# Fitting a minibinder to a Mor domain protein

The starting design is a 65-residue minibinder, two helices joined by a loop, and it has no reliably predicted way of sitting on its target, a Mor transcription activator domain-containing protein from Spirochaetota. Every structure and binding outcome here is computed, not measured.

Target sequence: MINNFTAPDKVMDIIKIASSVDLTLNQKIQYVSTAYAGEAVYFPQRTVKAIRNAEILQDYYQHKMTAKQIAIKFYMSESTIFEILRKEKYKIEP

Starting binder: MSKKEKIKKKIEEREEELAFKIAQLRELLEEAEGNPKEYDPIIILMIITIDSIIREIISLKKELN

Predicted starting complex, target first:
Amino acid sequence: MINNFTAPDKVMDIIKIASSVDLTLNQKIQYVSTAYAGEAVYFPQRTVKAIRNAEILQDYYQHKMTAKQIAIKFYMSESTIFEILRKEKYKIEP
Amino acid sequence: MSKKEKIKKKIEEREEELAFKIAQLRELLEEAEGNPKEYDPIIILMIITIDSIIREIISLKKELN
């Protein structure tokens, strides 16, 4: 009984994690993946990176955001953003 | 409008946006109880967005000081 995790408790925990000013983005994603997965669902880390990188590519190429603006949005360095853009550009060109 | 007033107005706008995104996340989490696997990518994207808004608010508040 004491170790059971109910759906309302899960929602509240995830909201607290997402709203935290003390956790890094990576910690938020890791902790939410654990809390959201419950007992059996794994949240693949490659999927997390893929979603983040797809958003970065969209912001740069479609929304015309600068690397500096994107770095601020995702709490990353500009050099990391350029590295992602360079590595992923082959995925969007024919 | 002064620089400080512009920053305060931007903070207010971001705080409203944050509250809206948190409410959206709550609704998605409640819906995901029925089909959690289909919502995984959307939930992660919302966490990324919420973290980004929080970081911008922190940065703007530092500029006031």

Each mutant is made from the current lead, the best design so far, and compared with it. Swaps are always in the binder.

## 1. L45R/I47E

Problem: Does L45R/I47E help the binder attach?

Solution: No, it is predicted to attach less well. Two hydrophobic side chains on the second helix become charged. Neither design docks convincingly, so contacts cannot explain the drop.

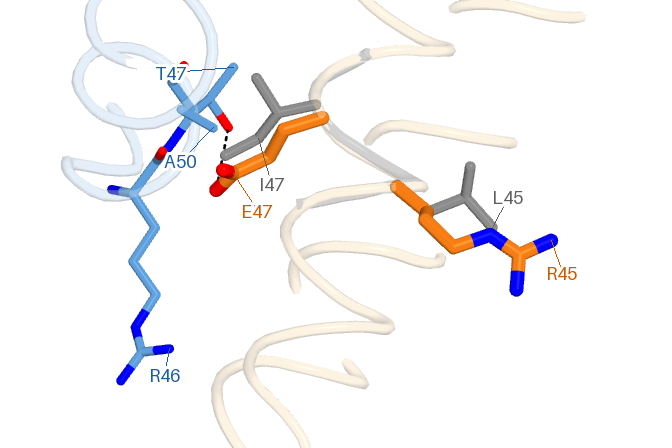
L45R/I47E with target Arg46, Thr47 and Ala50; old side chains are gray, new ones orange and target residues blue. Dashes in these pictures mark polar contacts in a single prediction; a bond that most other predictions lack is treated as absent in the text.

## 2. L25M/I44M/I47V/I48D

Problem: What verdict would you give L25M/I44M/I47V/I48D?

Solution: Unfavourable; predicted binding goes down. Three swaps, spread over both helices, stay hydrophobic, while Asp48 adds a charge. With the placement still uncertain, none can be singled out.

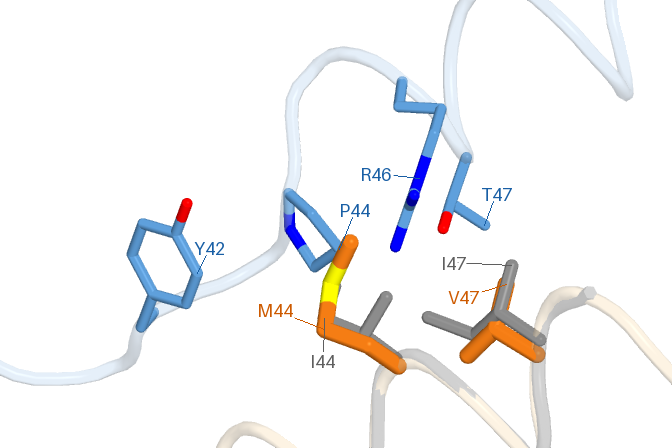
I44M/I47V with target Tyr42, Pro44, Arg46 and Thr47.

## 3. I22W/S52Y

Problem: What does I22W/S52Y do to binding?

Solution: It weakens predicted binding. Each helix gains a bulky aromatic ring, but no dependable interface emerges to show why this hurts. The starting design remains the current lead.

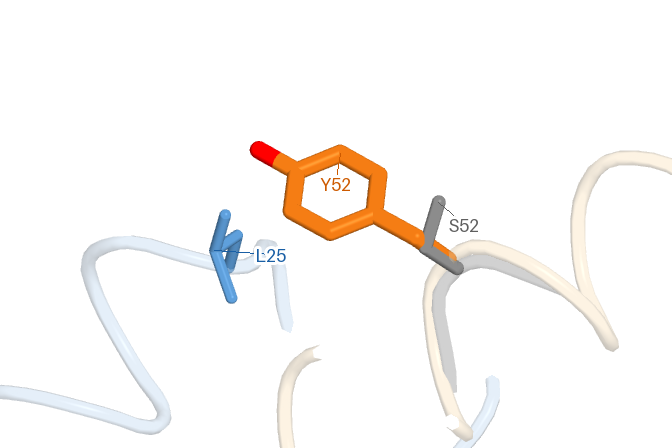
S52Y with target Leu25.

## 4. E33P/I47V

Problem: After E33P/I47V, does the binder attach better?

Solution: Yes, it is predicted to, and this mutant becomes the current lead. A defined pose appears. Val47, on the second helix, nestles against target Ala18, Lys28 and Val32, while Pro33 in the loop grazes target Asn4, Thr6 and Tyr36. Proline may stiffen the loop, and valine suits a largely nonpolar patch. However, I47V also featured in the weaker mutant 2, and neither swap is tested alone.

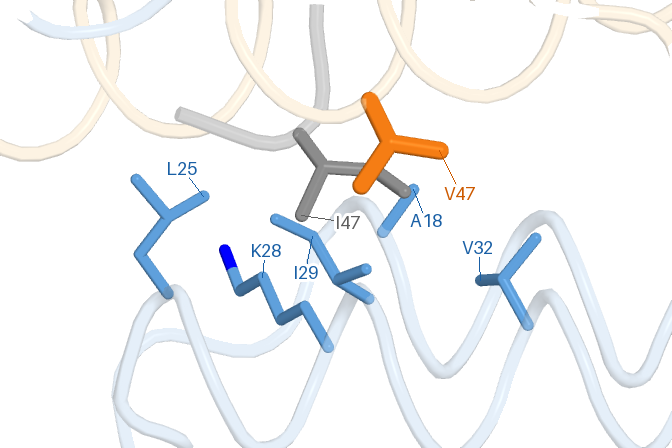
I47V with target Ala18, Leu25, Lys28, Ile29 and Val32.

## 5. P36D/D40L/E56H/I58Q

Problem: How would you judge P36D/D40L/E56H/I58Q?

Solution: Favourable; predicted binding goes up, and all four swaps carry forward. In the loop, Pro36 rested on target Ala37, whereas Asp36 makes a backbone hydrogen bond to target Tyr36. On the second helix, Asp40 only brushed that tyrosine, and Leu40 settles against target Ser33, plausibly because leucine is easier to bury than a charge.

Farther along, His56 drops glutamate's faint contacts with target Met65 and Lys73, and Gln58 loosens isoleucine's hold on target Val21. The loop also gains hydrogen bonds to target Thr6 and Lys10. The credit belongs to the set.

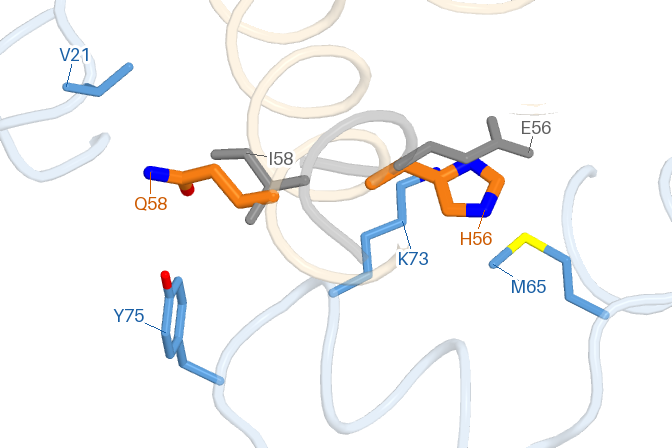
E56H/I58Q with target Val21, Met65, Lys73 and Tyr75.

## 6. Y39V/T49L

Problem: What effect does Y39V/T49L have on binding?

Solution: It greatly strengthens predicted binding, giving a new current lead. Both swaps lie on the second helix. Val39 keeps tyrosine's contact with target Tyr36. Thr49 had no lasting partner, but Leu49 reaches target Lys73 and Phe74.

Binder Ile44 also moves from target Val32 to Ile51, and binder Ile48 gains target Phe74, though the loop loses its bond to target Lys10. A more continuous hydrophobic face probably explains the gain, which the pair must share.

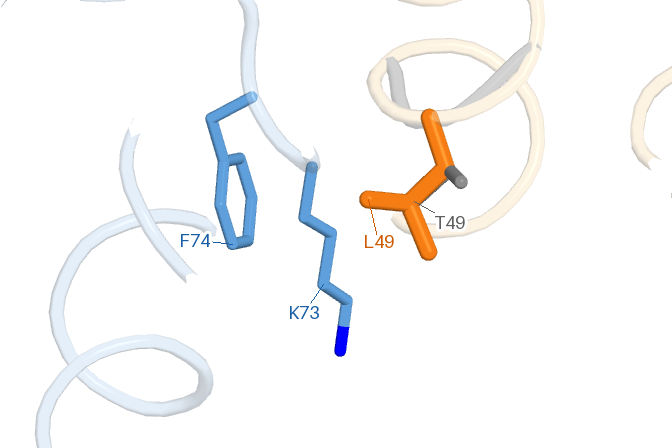
T49L with target Lys73 and Phe74.

## 7. K21R/P41M

Problem: Does K21R/P41M improve attachment?

Solution: No, predicted attachment is far worse. Position 21, on the first helix, stays out of steady contact. Early in the second helix, Pro41 skimmed target Ile51, while Met41 leans on target Phe43. Binder Leu40 loses that phenylalanine, and binder Ile44 loses target Ile51. Methionine may be displacing its neighbours.

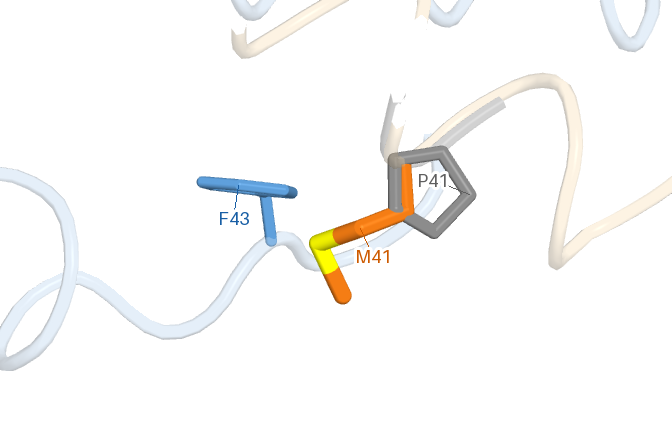
P41M with target Phe43.

## 8. K21R/A23G

Problem: What is your verdict on K21R/A23G?

Solution: Neutral; predicted binding is about flat, and the current lead stays. Arg21 now approaches the like-charged target Lys73, while position 23 on the same helix has no steady contact as alanine or glycine. Since K21R is tolerated here, P41M is the likelier cause of the previous loss.

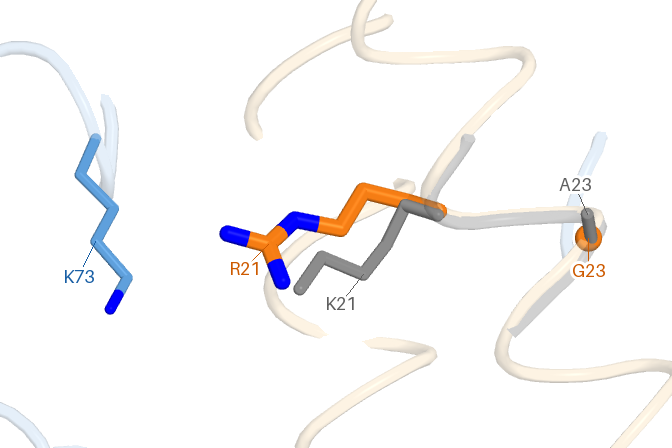
K21R/A23G with target Lys73.

## 9. E30T/D51P

Problem: What does E30T/D51P do to binding?

Solution: It sharply weakens predicted binding, and the pose becomes unreliable. Glu30, on the first helix, lay against target Val11. Asp51, on the second, touched target Leu25 and formed a salt bridge with target Lys28. Proline removes that charge and tends to disrupt helices, making it the stronger suspect, though E30T may contribute.

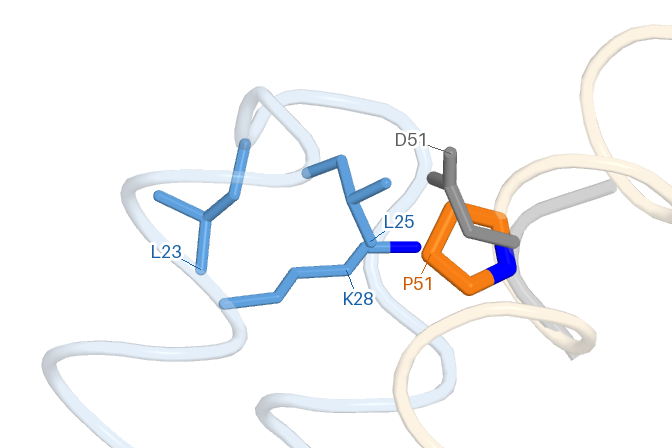
D51P with target Leu23, Leu25 and Lys28.

## 10. N35Y/L45V

Problem: Does the binder attach better with N35Y/L45V?

Solution: No, it is expected to attach much less well. In the loop, Tyr35 keeps asparagine's contact with target Ala37 and adds target Tyr36. On the second helix, Leu45 spanned target Ile51 and Glu55, but the shorter Val45 reaches only the isoleucine. Binder Ile44, Ile48 and Leu49 each lose a partner too, suggesting that the added loop contact cannot offset a looser helix.

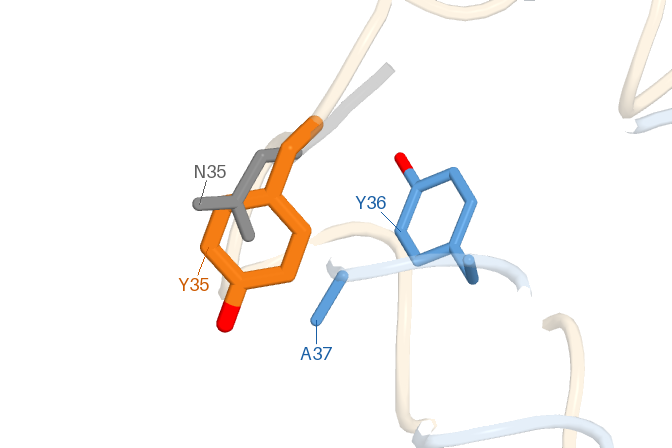
N35Y with target Tyr36 and Ala37.

## 11. A32S/N35R/L45F/R55Y

Problem: What verdict would you give A32S/N35R/L45F/R55Y?

Solution: Very unfavourable; predicted binding falls steeply. Ser32 turns alanine's light loop contacts into hydrogen bonds with target Thr6 and Tyr36, and Arg35 adds a backbone bond to that tyrosine. But Phe45, like valine, misses target Glu55.

Arg55, late in the second helix, bonded to the backbone of target Val21 and Leu23 and lay along target Tyr75. Tyr55 trades all this for target Lys73. Again, losses along the helix seem to outweigh gains in the loop.

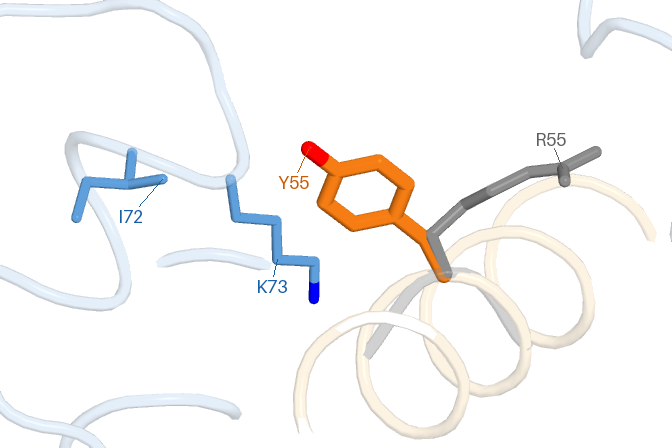
R55Y with target Ile72 and Lys73.

## 12. A32N/D36S/I43V/S52G

Problem: How does A32N/D36S/I43V/S52G affect binding?

Solution: It weakens predicted binding greatly. In the loop, Asn32 gains a backbone hydrogen bond to target Tyr36, while Ser36 loses one. On the second helix, Val43 gives up isoleucine's contact with that ring and just reaches target Val32. Gly52 lacks the hydroxyl with which serine bonded to the backbone of target Phe74, and it favours helices less. Several small losses may add up.

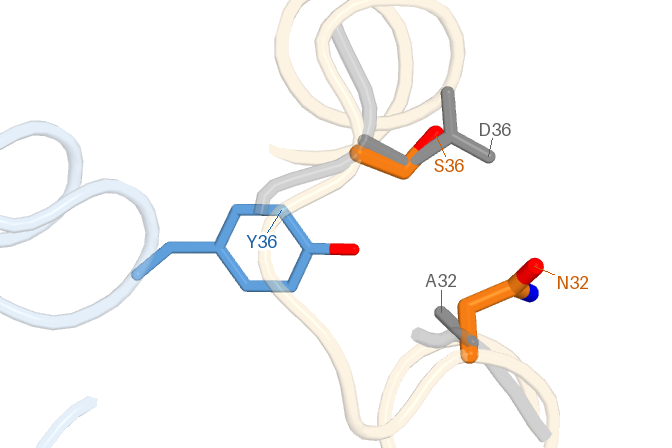
A32N/D36S with target Tyr36.

## 13. L40Q/Q58I

Problem: Does L40Q/Q58I make the binder attach better?

Solution: No, predicted attachment is much poorer. Leu40 sat among target Ser33, Tyr36, Val41 and Phe43, and the polar Gln40 keeps only the tyrosine and valine. Ile58 restores snug contact with target Val21, yet binder Ile44, Leu45 and Ile48 each lose a partner. Glutamine probably suits this mostly hydrophobic pocket poorly.

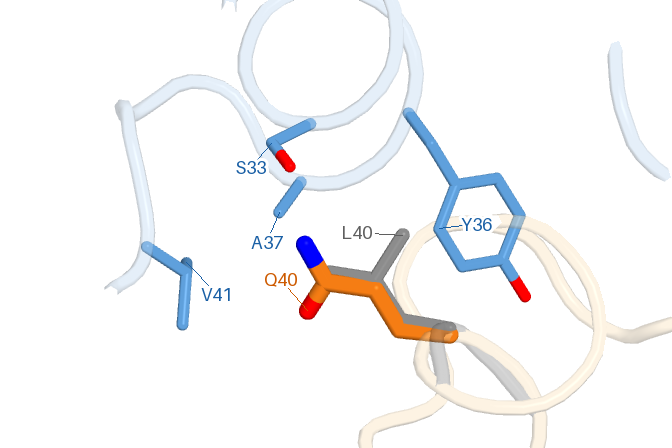
L40Q with target Ser33, Tyr36, Ala37 and Val41.

## 14. K3R/R26K/L40M/E63Q

Problem: How would you rate K3R/R26K/L40M/E63Q?

Solution: Strongly unfavourable; predicted binding plunges. Positions 3 and 63, near the chain ends, have no regular target contact either way, and Lys26 keeps arginine's contact with target Ile15. Met40 retains target Ser33 and Tyr36 but exchanges Val41 and Phe43 for Ala37. Binder Ile48 and Ser52 also lose interactions with target Phe74. If L40M is responsible, the pocket needs leucine's branched shape as well as its hydrophobicity.

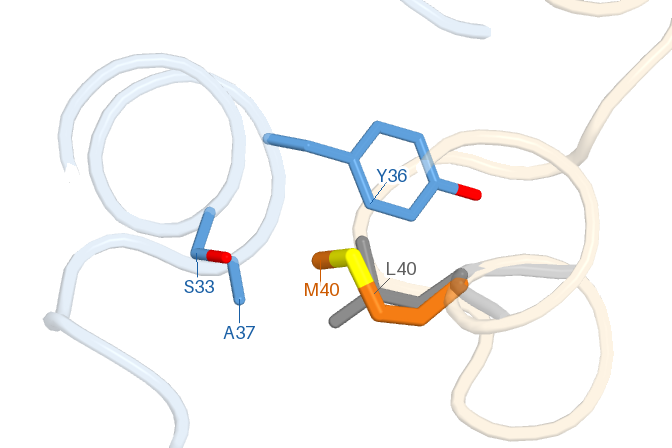
L40M with target Ser33, Tyr36 and Ala37.

## 15. D51L/R55E

Problem: What does D51L/R55E do to binding?

Solution: It severely weakens predicted binding, leaving no trustworthy pose. Leu51 cannot form aspartate's salt bridge with target Lys28. Glu55 removes a like charge near that lysine, but cannot donate arginine's hydrogen bonds to the target backbone. Both mutants lacking Asp51 lose their pose, which suggests an anchoring role, though each carries a second swap.

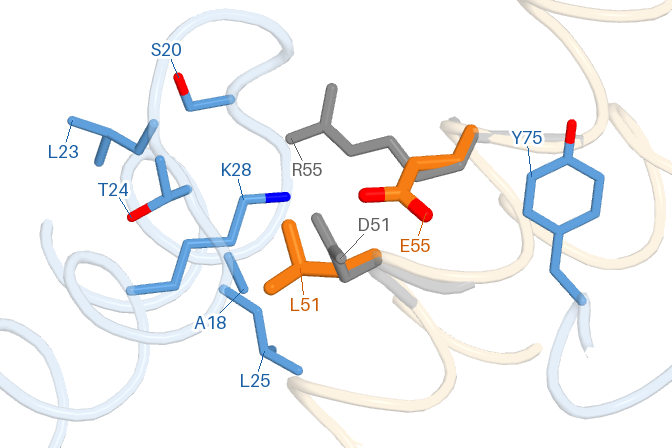
D51L/R55E with target Leu23, Leu25, Lys28 and Tyr75.

## 16. R14K/L25N

Problem: After R14K/L25N, is attachment any better?

Solution: No, it is predicted to be far worse. On the first helix, Arg14 brushed target Ile72 and Lys73, and Leu25 covered target Ile15. Neither replacement holds a steady contact, and binder Leu29 loses target Tyr36. Small, polar asparagine is a poor partner for isoleucine and may also unsettle the helix.

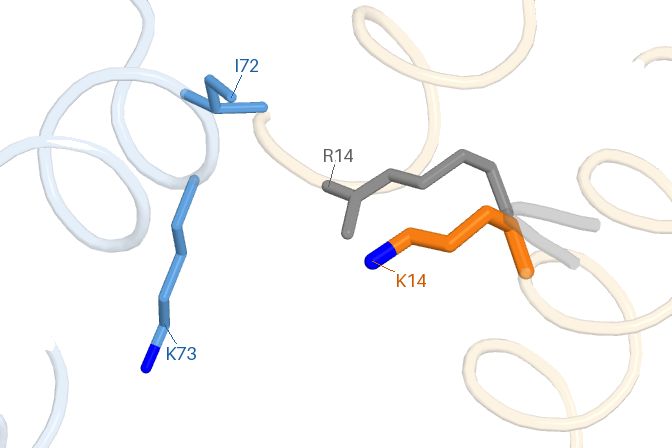
R14K with target Ile72 and Lys73.

## 17. P33A/L40Q

Problem: What verdict does P33A/L40Q deserve?

Solution: Very unfavourable; predicted binding drops a long way. Ala33 preserves the loop's backbone bond to target Tyr36. Gln40 bonds to the backbone of target Ser33 but again misses Phe43, and binder Ile44, Leu45 and Ile48 lose the same partners as in mutant 13. The repetition points to L40Q, whose new hydrogen bond apparently cannot replace leucine's fit.

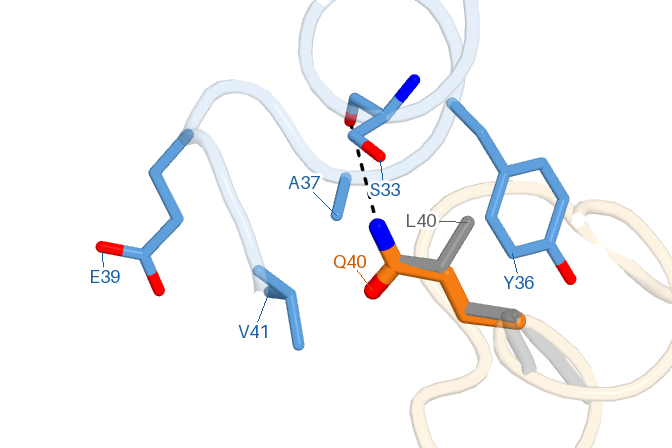
L40Q with target Ser33, Tyr36, Ala37, Glu39 and Val41.

## What this target wants

The best design is mutant 6, carrying E33P/P36D/Y39V/D40L/I47V/T49L/E56H/I58Q. It has a confidently modelled interface and is predicted to bind far better than the start.

Final binder: MSKKEKIKKKIEEREEELAFKIAQLRELLEEAPGNDKEVLPIIILMVILIDSIIRHIQSLKKELN

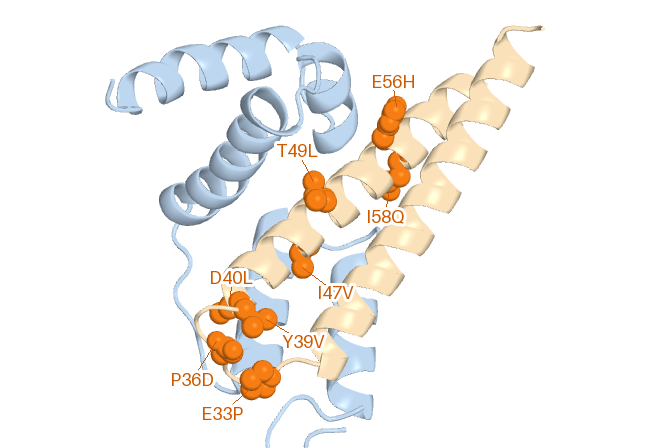
The whole final complex, with the target pale blue, the binder pale orange and side chains that differ from the start as orange spheres.

The predictions favour an aliphatic face on the binder's second helix. Leu40 fits among target Tyr36, Val41 and Phe43, Ile44 and Leu45 meet target Ile51, Val47 meets target Val32, and Ile48 and Leu49 cover target Phe74. The first helix adds Leu25 against target Ile15 and Leu29 against target Val11, Ile14 and Tyr36, while the loop's backbone bonds to that tyrosine.

They also favour polar side chains with specific partners: an acid at binder position 51 for target Lys28, serine at 52 for the backbone of target Phe74, and arginine at 55 for the backbone of target Val21 and Leu23.

Although swaps always come in groups here, the predictions argue against replacing binder Leu40, Pro41, Leu45 or Asp51, making Leu25 polar, or gaining loop contacts at the expense of the second helix's fit.